# Substitutions in a nanobody against a Bacillus cereus group protein

The nanobody covers a patch of strands and loops on its target, a conserved domain protein from the Bacillus cereus group.

Target sequence: MKEVTIREFIKGVNDKKNLRVILENDFLSMQSNKVLNLECRIGKIVINDWEVNIKNCKILTVEKEYIITDDYSNTKLIVYPSV

Starting nanobody: QVQLVESGGGLVQAGGSLRLSCAVSGRTSSVKILGWFRQAPGKEREFVAGIQIEEDTIYVADSAKGRFTISRDNAKNSVYLQMDSLKPEDTALYYCAASLTGYFLSFYRASPDTYWGQGTQVTVSS

Here is the predicted structure of the unmutated complex.
Amino acid sequence: MKEVTIREFIKGVNDKKNLRVILENDFLSMQSNKVLNLECRIGKIVINDWEVNIKNCKILTVEKEYIITDDYSNTKLIVYPSV
Amino acid sequence: QVQLVESGGGLVQAGGSLRLSCAVSGRTSSVKILGWFRQAPGKEREFVAGIQIEEDTIYVADSAKGRFTISRDNAKNSVYLQMDSLKPEDTALYYCAASLTGYFLSFYRASPDTYWGQGTQVTVSS
Repeated sequence: MKEVTIREFIKGVNDKKNLRVILENDFLSMQSNKVLNLECRIGKIVINDWEVNIKNCKILTVEKEYIITDDYSNTKLIVYPSV
Repeated sequence: QVQLVESGGGLVQAGGSLRLSCAVSGRTSSVKILGWFRQAPGKEREFVAGIQIEEDTIYVADSAKGRFTISRDNAKNSVYLQMDSLKPEDTALYYCAASLTGYFLSFYRASPDTYWGQGTQVTVSS
């Protein structure tokens, strides 16, 4: 696993098609097979209608996947390309 | 107007399985979220699982993660909840629900614009 910056993450996914997302926190899990919107805003990542606070997050990459964790909110986000 | 009719509830032993079905009729093309809630006696109604249709996105409550699977059949305008590894704490009245607005957090909170079925009872004995 390699840690990456938010800018490296956005660059790595910006031109990808058919992104998939898994999100888990204390309340629910979410799995999206069609990412219609992915943005980096100040202090957050937006995936469709979800906002993930990234102030205390860590972004790891392995085998073309991105793993974003925020221990403060117990949130884990996995962003990966579809086949 | 959207109408929702649940079926498939019943009595099952702990560790068993049930499959709930919800038939959706009326303005079905306007439905943006379909899902399941449950209410146990003396408790608040709580989200179980949902599908955001356009976004092809599935949500599952933490209490149901790994045990319950939501799925949808477009041809039949139906949504299903496969419940496996059932526990006594899963005992509740299960409601099918629909949103025409499409905002998941409002749906998750059971906002006033949510459409509801009549509910189907699931009872899990130890």

The patch spans target Glu24 to Leu36 and Asn48 to Trp50. The binder's CDR2 and adjoining framework form backbone hydrogen bonds with target Phe27, Ser29, Gln31 and Asn33, while CDR3 rests against target Leu28 and Trp50. Numbering is sequential along each chain, not by an antibody scheme. All structures and effects on binding are computed, not measured.

## Step 1: D56K/Y59K

Is D56K/Y59K, in the binder's CDR2, bad news for binding?

Result: Yes, predicted binding suffers greatly. In the starting design, binder Asp56 lies against target Asn33 and pairs with its backbone, while binder Tyr59 contacts target Met30 and Trp50 and hydrogen bonds to the latter. The variant has no reliable pose. Lysine probably replaces the ring poorly, though either substitution could be responsible.

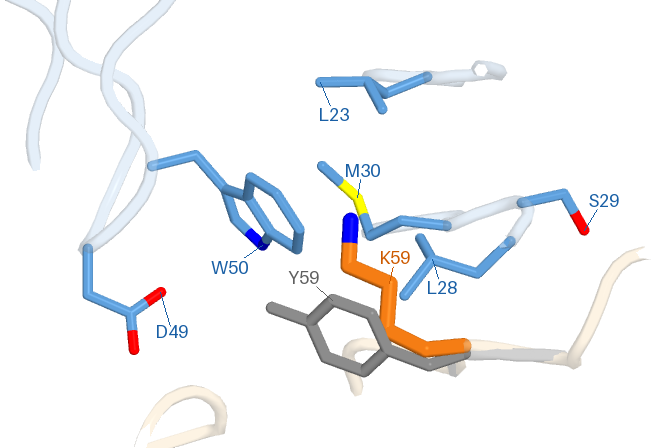
Y59K overlaid on the earlier pose near target Met30 and Trp50, with the old side chain gray, the new one orange and target residues blue. Only one of the repeated predictions is pictured each time, with dashes for its possible hydrogen bonds; the text counts only contacts that most of the models share.

## Step 2: T57L

Is T57L, in CDR2, likely to hurt the interaction?

Result: Yes, it is predicted to hurt badly. Binder Thr57 fits against target Met30 and Ser32 and hydrogen bonds to that serine. The leucine variant cannot be placed with confidence. Added bulk, the missing hydroxyl or both may be the cause.

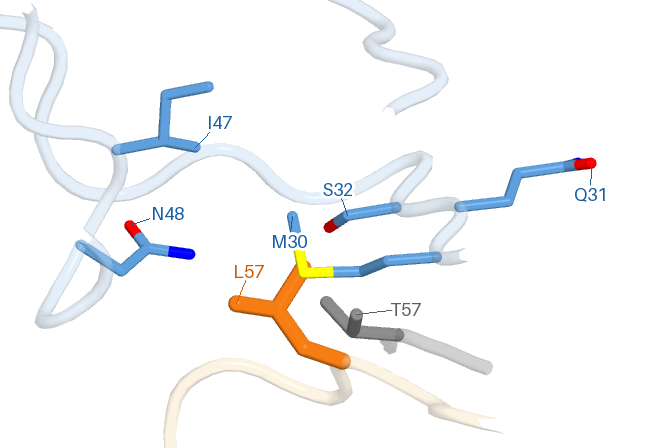
T57L beside target Met30, Ser32 and Asn48.

## Step 3: E55K/Y108F

How does E55K/Y108F compare with the running best in affinity?

Result: Its predicted affinity falls short. Binder Glu55, in CDR2, contacts target Leu36 and Asn48 and makes a backbone hydrogen bond to target Ser32. Binder Tyr108, in CDR3, leans on target Leu28. The variant's pose is uncertain, and the charge reversal cannot be separated from the loss of the hydroxyl.

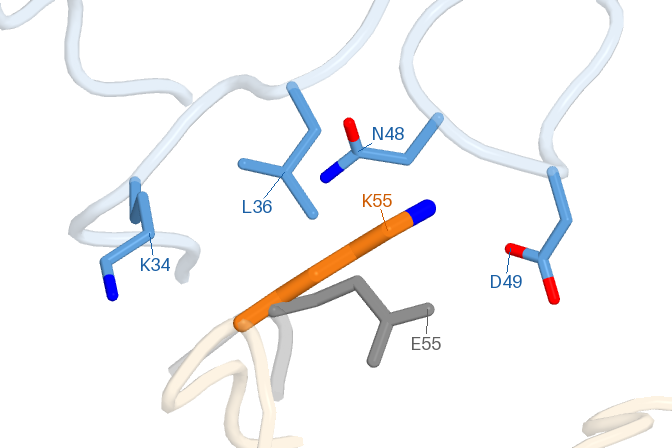
E55K overlaid on the earlier pose near target Lys34, Leu36 and Asn48.

## Step 4: Y59H/F104Y

Does Y59H/F104Y spell trouble for binding?

Result: Yes, modelled binding drops sharply. Binder Tyr59 and CDR3's Phe104 both meet target Trp50, and Phe104 also contacts target Leu28 and bonds through its backbone to target Asp49. No dependable pose emerges for the variant. More polar rings may suit this hydrophobic patch poorly, but neither substitution is tested alone.

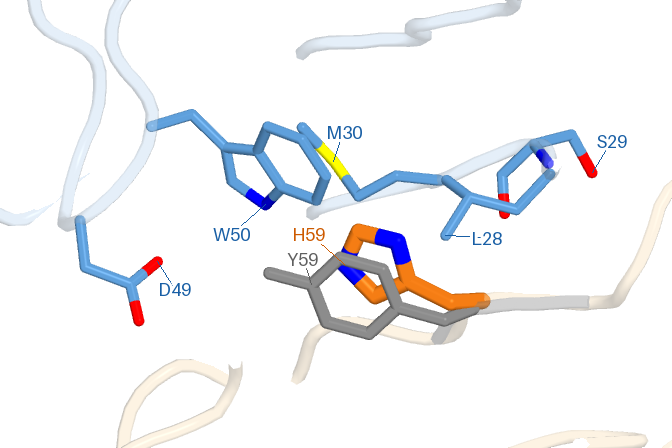
Y59H overlaid on the earlier pose near target Met30 and Trp50.

## Step 5: Y108G

Would Y108G weaken the interaction?

Result: Yes, the predicted weakening is severe. Glycine removes the binder ring that covers target Leu28, and the pose becomes unreliable. The ring probably supplies useful packing, though glycine may also loosen CDR3.

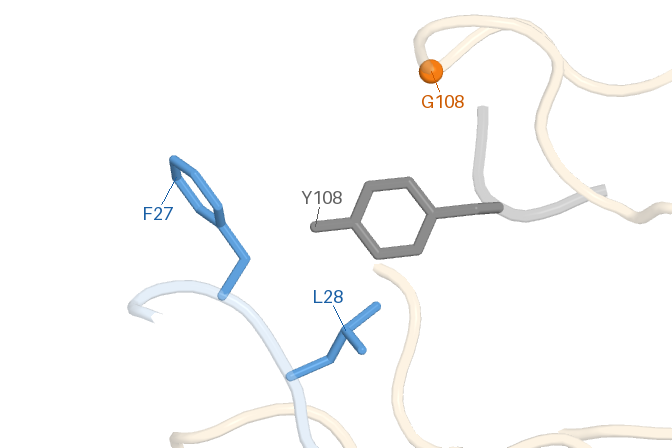
Y108G overlaid on the earlier pose near target Phe27 and Leu28.

## Step 6: T57L/I58S

Where does T57L/I58S stand against the running best?

Result: It falls far short in computed affinity. Leucine again removes the hydroxyl of binder Thr57 beside target Ser32. Binder Ile58 originally pairs with the backbone of target Gln31, but the variant's contacts are uncertain. Since T57L alone is very damaging, this step says little about I58S.

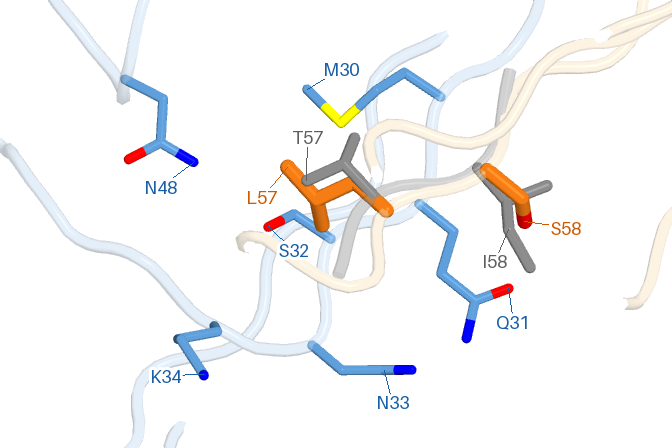
T57L/I58S overlaid on the earlier pose near target Met30, Gln31 and Ser32.

## Step 7: D56N/F104W

Is D56N/F104W bad news for the complex?

Result: Yes, predicted binding suffers. Binder Asp56 loses its charge beside target Asn33, and binder Phe104 gives way to a larger ring at target Leu28 and Trp50. Crowding is possible, but without a trustworthy pose the contacts cannot settle the cause.

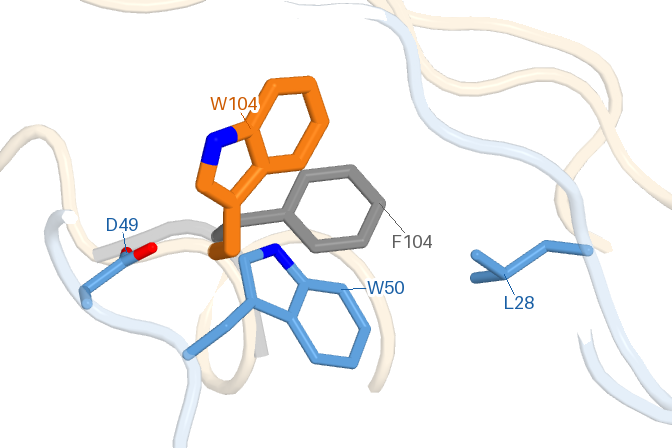
F104W overlaid on the earlier pose near target Leu28, Asp49 and Trp50.

## Step 8: Y108R

Is Y108R likely to harm binding?

Result: Yes, the expected harm is large. A charged, flexible side chain replaces binder Tyr108 at target Leu28, and no convincing pose results. Together with Y108G, this suggests that the site needs a ring's packing surface and that length alone is insufficient.

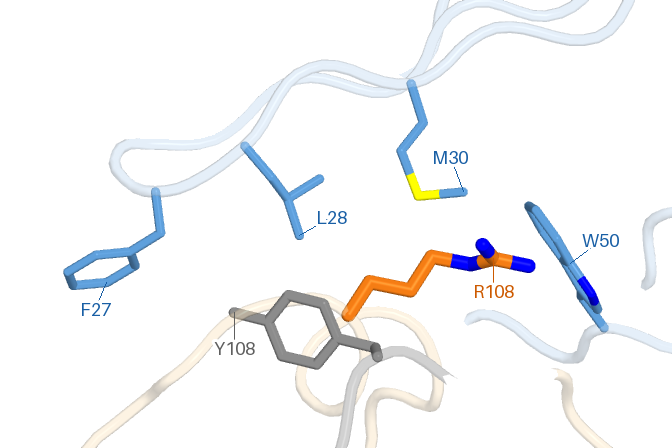
Y108R beside target Phe27, Leu28 and Trp50.

## Step 9: Y59N

How does Y59N measure up to the running best?

Result: Its predicted affinity is far lower, so the starting design remains the running best. Asparagine can hydrogen bond but lacks the broad face that binder Tyr59 presents to target Met30 and Trp50, and the variant's placement is uncertain. A need for that large ring would also fit the lysine and histidine variants.

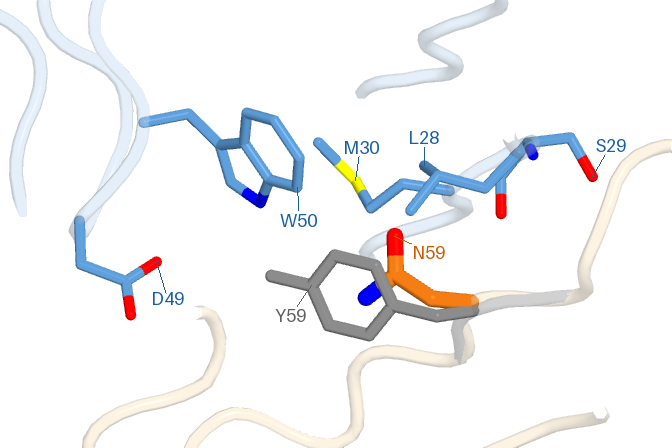
Y59N overlaid on the earlier pose near target Met30 and Trp50.

## Step 10: E55F/T57S

Does E55F/T57S spell trouble for binding?

Result: No, predicted binding rises, and this becomes the running best. Binder Phe55 keeps the backbone bond to target Ser32 and the contacts with target Leu36 and Asn48, and adds target Asp49. Binder Ser57 still bonds to target Ser32 and touches target Met30, though it no longer packs against the serine.

Elsewhere, binder Gln52 loses its hydrogen bond to target Asp49, and binder Glu54 and Asp62 lose contact with target Leu36 and Asp26, respectively. A neutral ring may suit the acidic target Asp49 better than glutamate does, but the gain belongs to the pair.

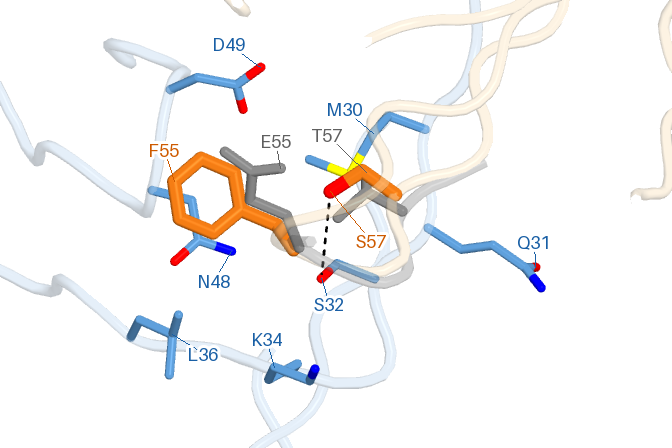
E55F/T57S beside target Ser32, Leu36, Asn48 and Asp49.

## Step 11: S57F/G102L

Would S57F/G102L hurt the interaction?

Result: Yes, it is predicted to hurt greatly. Binder Ser57 gives up its hydroxyl at target Ser32, while CDR3's Gly102, which only grazes target Asp49, gains a side chain. The pose is unresolved. Bulk at position 57 is a plausible cause, as with T57L, although G102L may contribute.

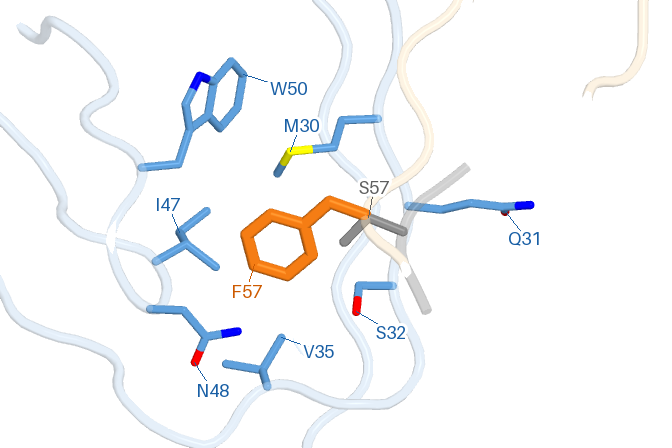
S57F beside target Met30, Ser32 and Asn48.

## Step 12: L105G

How does L105G, in CDR3, compare with the running best?

Result: It does better in predicted affinity and is carried forward. Binder Leu105 rests on target Trp50 in the starting design but by now only brushes it, as does glycine. Binder Asp62 regains target Asp26, and binder Ser57 loses target Met30. These contacts do not readily explain the gain; the loop may settle more easily with glycine.

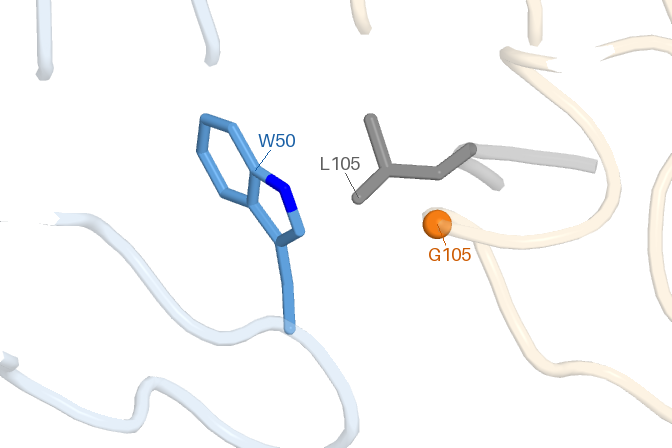
L105G beside target Trp50.

## Step 13: S57E/I58S

Is S57E/I58S bad news for binding?

Result: Yes, computed binding falls steeply. Binder Ser57 bonds to target Ser32 and binder Ile58 to the backbone of target Gln31, but the variant gives no reliable contacts to compare. Glutamate may be too long or too charged here, though I58S could share the blame.

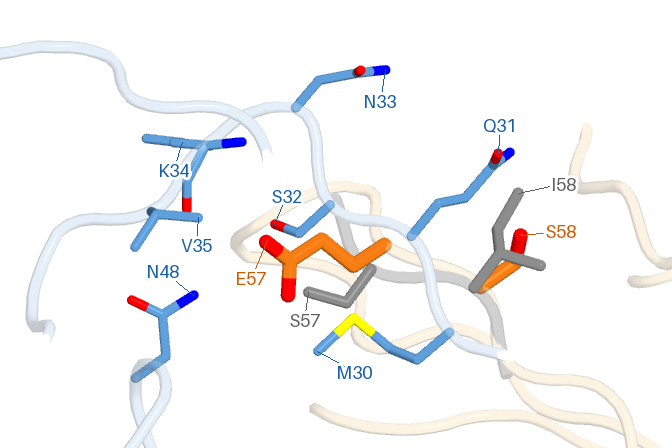
S57E/I58S overlaid on the earlier pose near target Gln31 and Ser32.

## Step 14: D56Y/S57D

Is D56Y/S57D likely to weaken the interaction?

Result: Yes, the predicted loss is large. Binder Asp56 hydrogen bonds to target Asn33, whereas tyrosine merely skims target Gln31. Binder Asp57 keeps a bond to target Ser32, adds one to target Asn48 and contacts target Met30.

However, binder Phe55 and Phe104 lose their backbone bonds to target Ser32 and Asp49, binder Asp62 leaves target Asp26, and binder Glu54 approaches the like charge of target Asp49. The local gains apparently cannot offset this wider disruption.

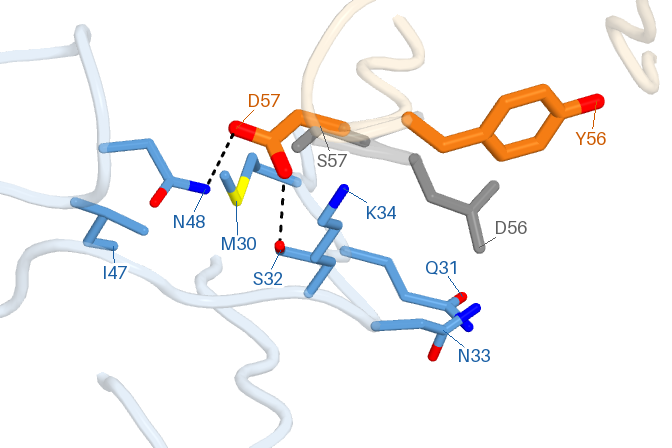
D56Y/S57D beside target Gln31, Ser32, Asn33 and Asn48.

## Step 15: F104A

Where does F104A stand against the running best?

Result: It falls short in modelled affinity. Alanine loses binder Phe104's packing against target Leu28 and Trp50 and its backbone bond to target Asp49, which it now scarcely reaches. Binder Tyr59 picks up target Leu28 and a bond to target Asp49, binder Ser57 trades its bond to target Ser32 for contact with target Met30, and binder Asp62 leaves target Asp26. This rearrangement seems unable to replace the ring.

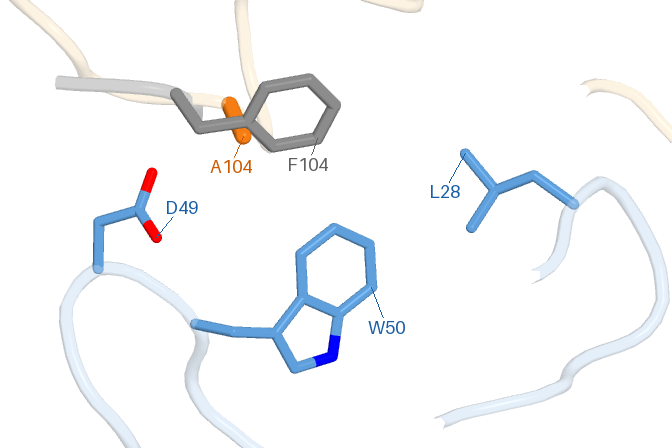
F104A beside target Leu28, Asp49 and Trp50.

## Step 16: L34A/Y103G

Does L34A/Y103G spell trouble for binding?

Result: No, predicted binding rises, and both substitutions are kept. Binder position 34, in CDR1, has no steady target contact before or after, and position 103, in CDR3, only grazes target Asp49 either way.

Binder Gln52 regains its bond to target Asp49, binder Phe55 pairs with the backbone of target Lys34, and binder Asp56 settles against target Asn33, while binder Phe104 loses its backbone bond to target Asp49. The benefit is probably indirect, through loop positioning, and cannot be assigned to either substitution.

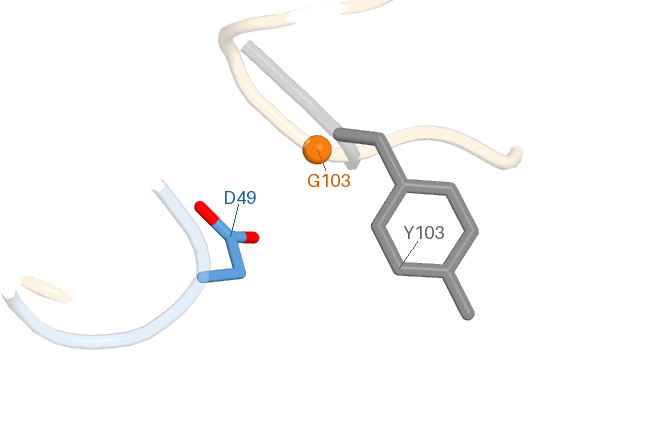
Y103G beside target Asp49.

## What this target wants

The best design overall carries L34A/E55F/T57S/Y103G/L105G. It has a confidently modelled interface and is predicted to bind far better than the start.

Final sequence: QVQLVESGGGLVQAGGSLRLSCAVSGRTSSVKIAGWFRQAPGKEREFVAGIQIEFDSIYVADSAKGRFTISRDNAKNSVYLQMDSLKPEDTALYYCAASLTGGFGSFYRASPDTYWGQGTQVTVSS

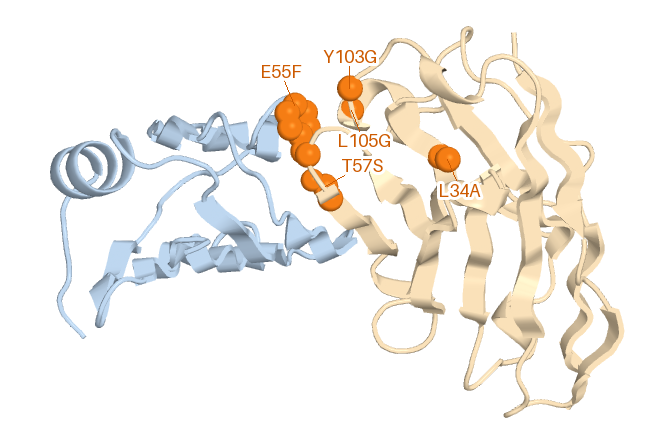
The final complex, with the target pale blue, the binder pale orange and side chains that differ from the start as orange spheres.

The predictions favor a binder whose backbone at positions 55, 56, 58, 60 and 62 pairs with target Lys34, Asn33, Gln31, Ser29 and Phe27. Binder Gln52 and Asp56 add hydrogen bonds to target Asp49 and Asn33, and binder Lys65 forms a salt bridge with target Glu24.

They also favor aromatic cover for target Leu28, Met30 and Trp50, supplied by binder Tyr59, Phe104 and Tyr108. Position 57 does best with a small hydroxyl side chain facing target Ser32, with serine favored in combination with Phe55. Small residues are favored at 105 and, as a pair, at 34 and 103. The predictions argue against bulky or acidic side chains at 57, and against exchanging the rings at 59, 104 and 108 for the small or charged side chains tried there.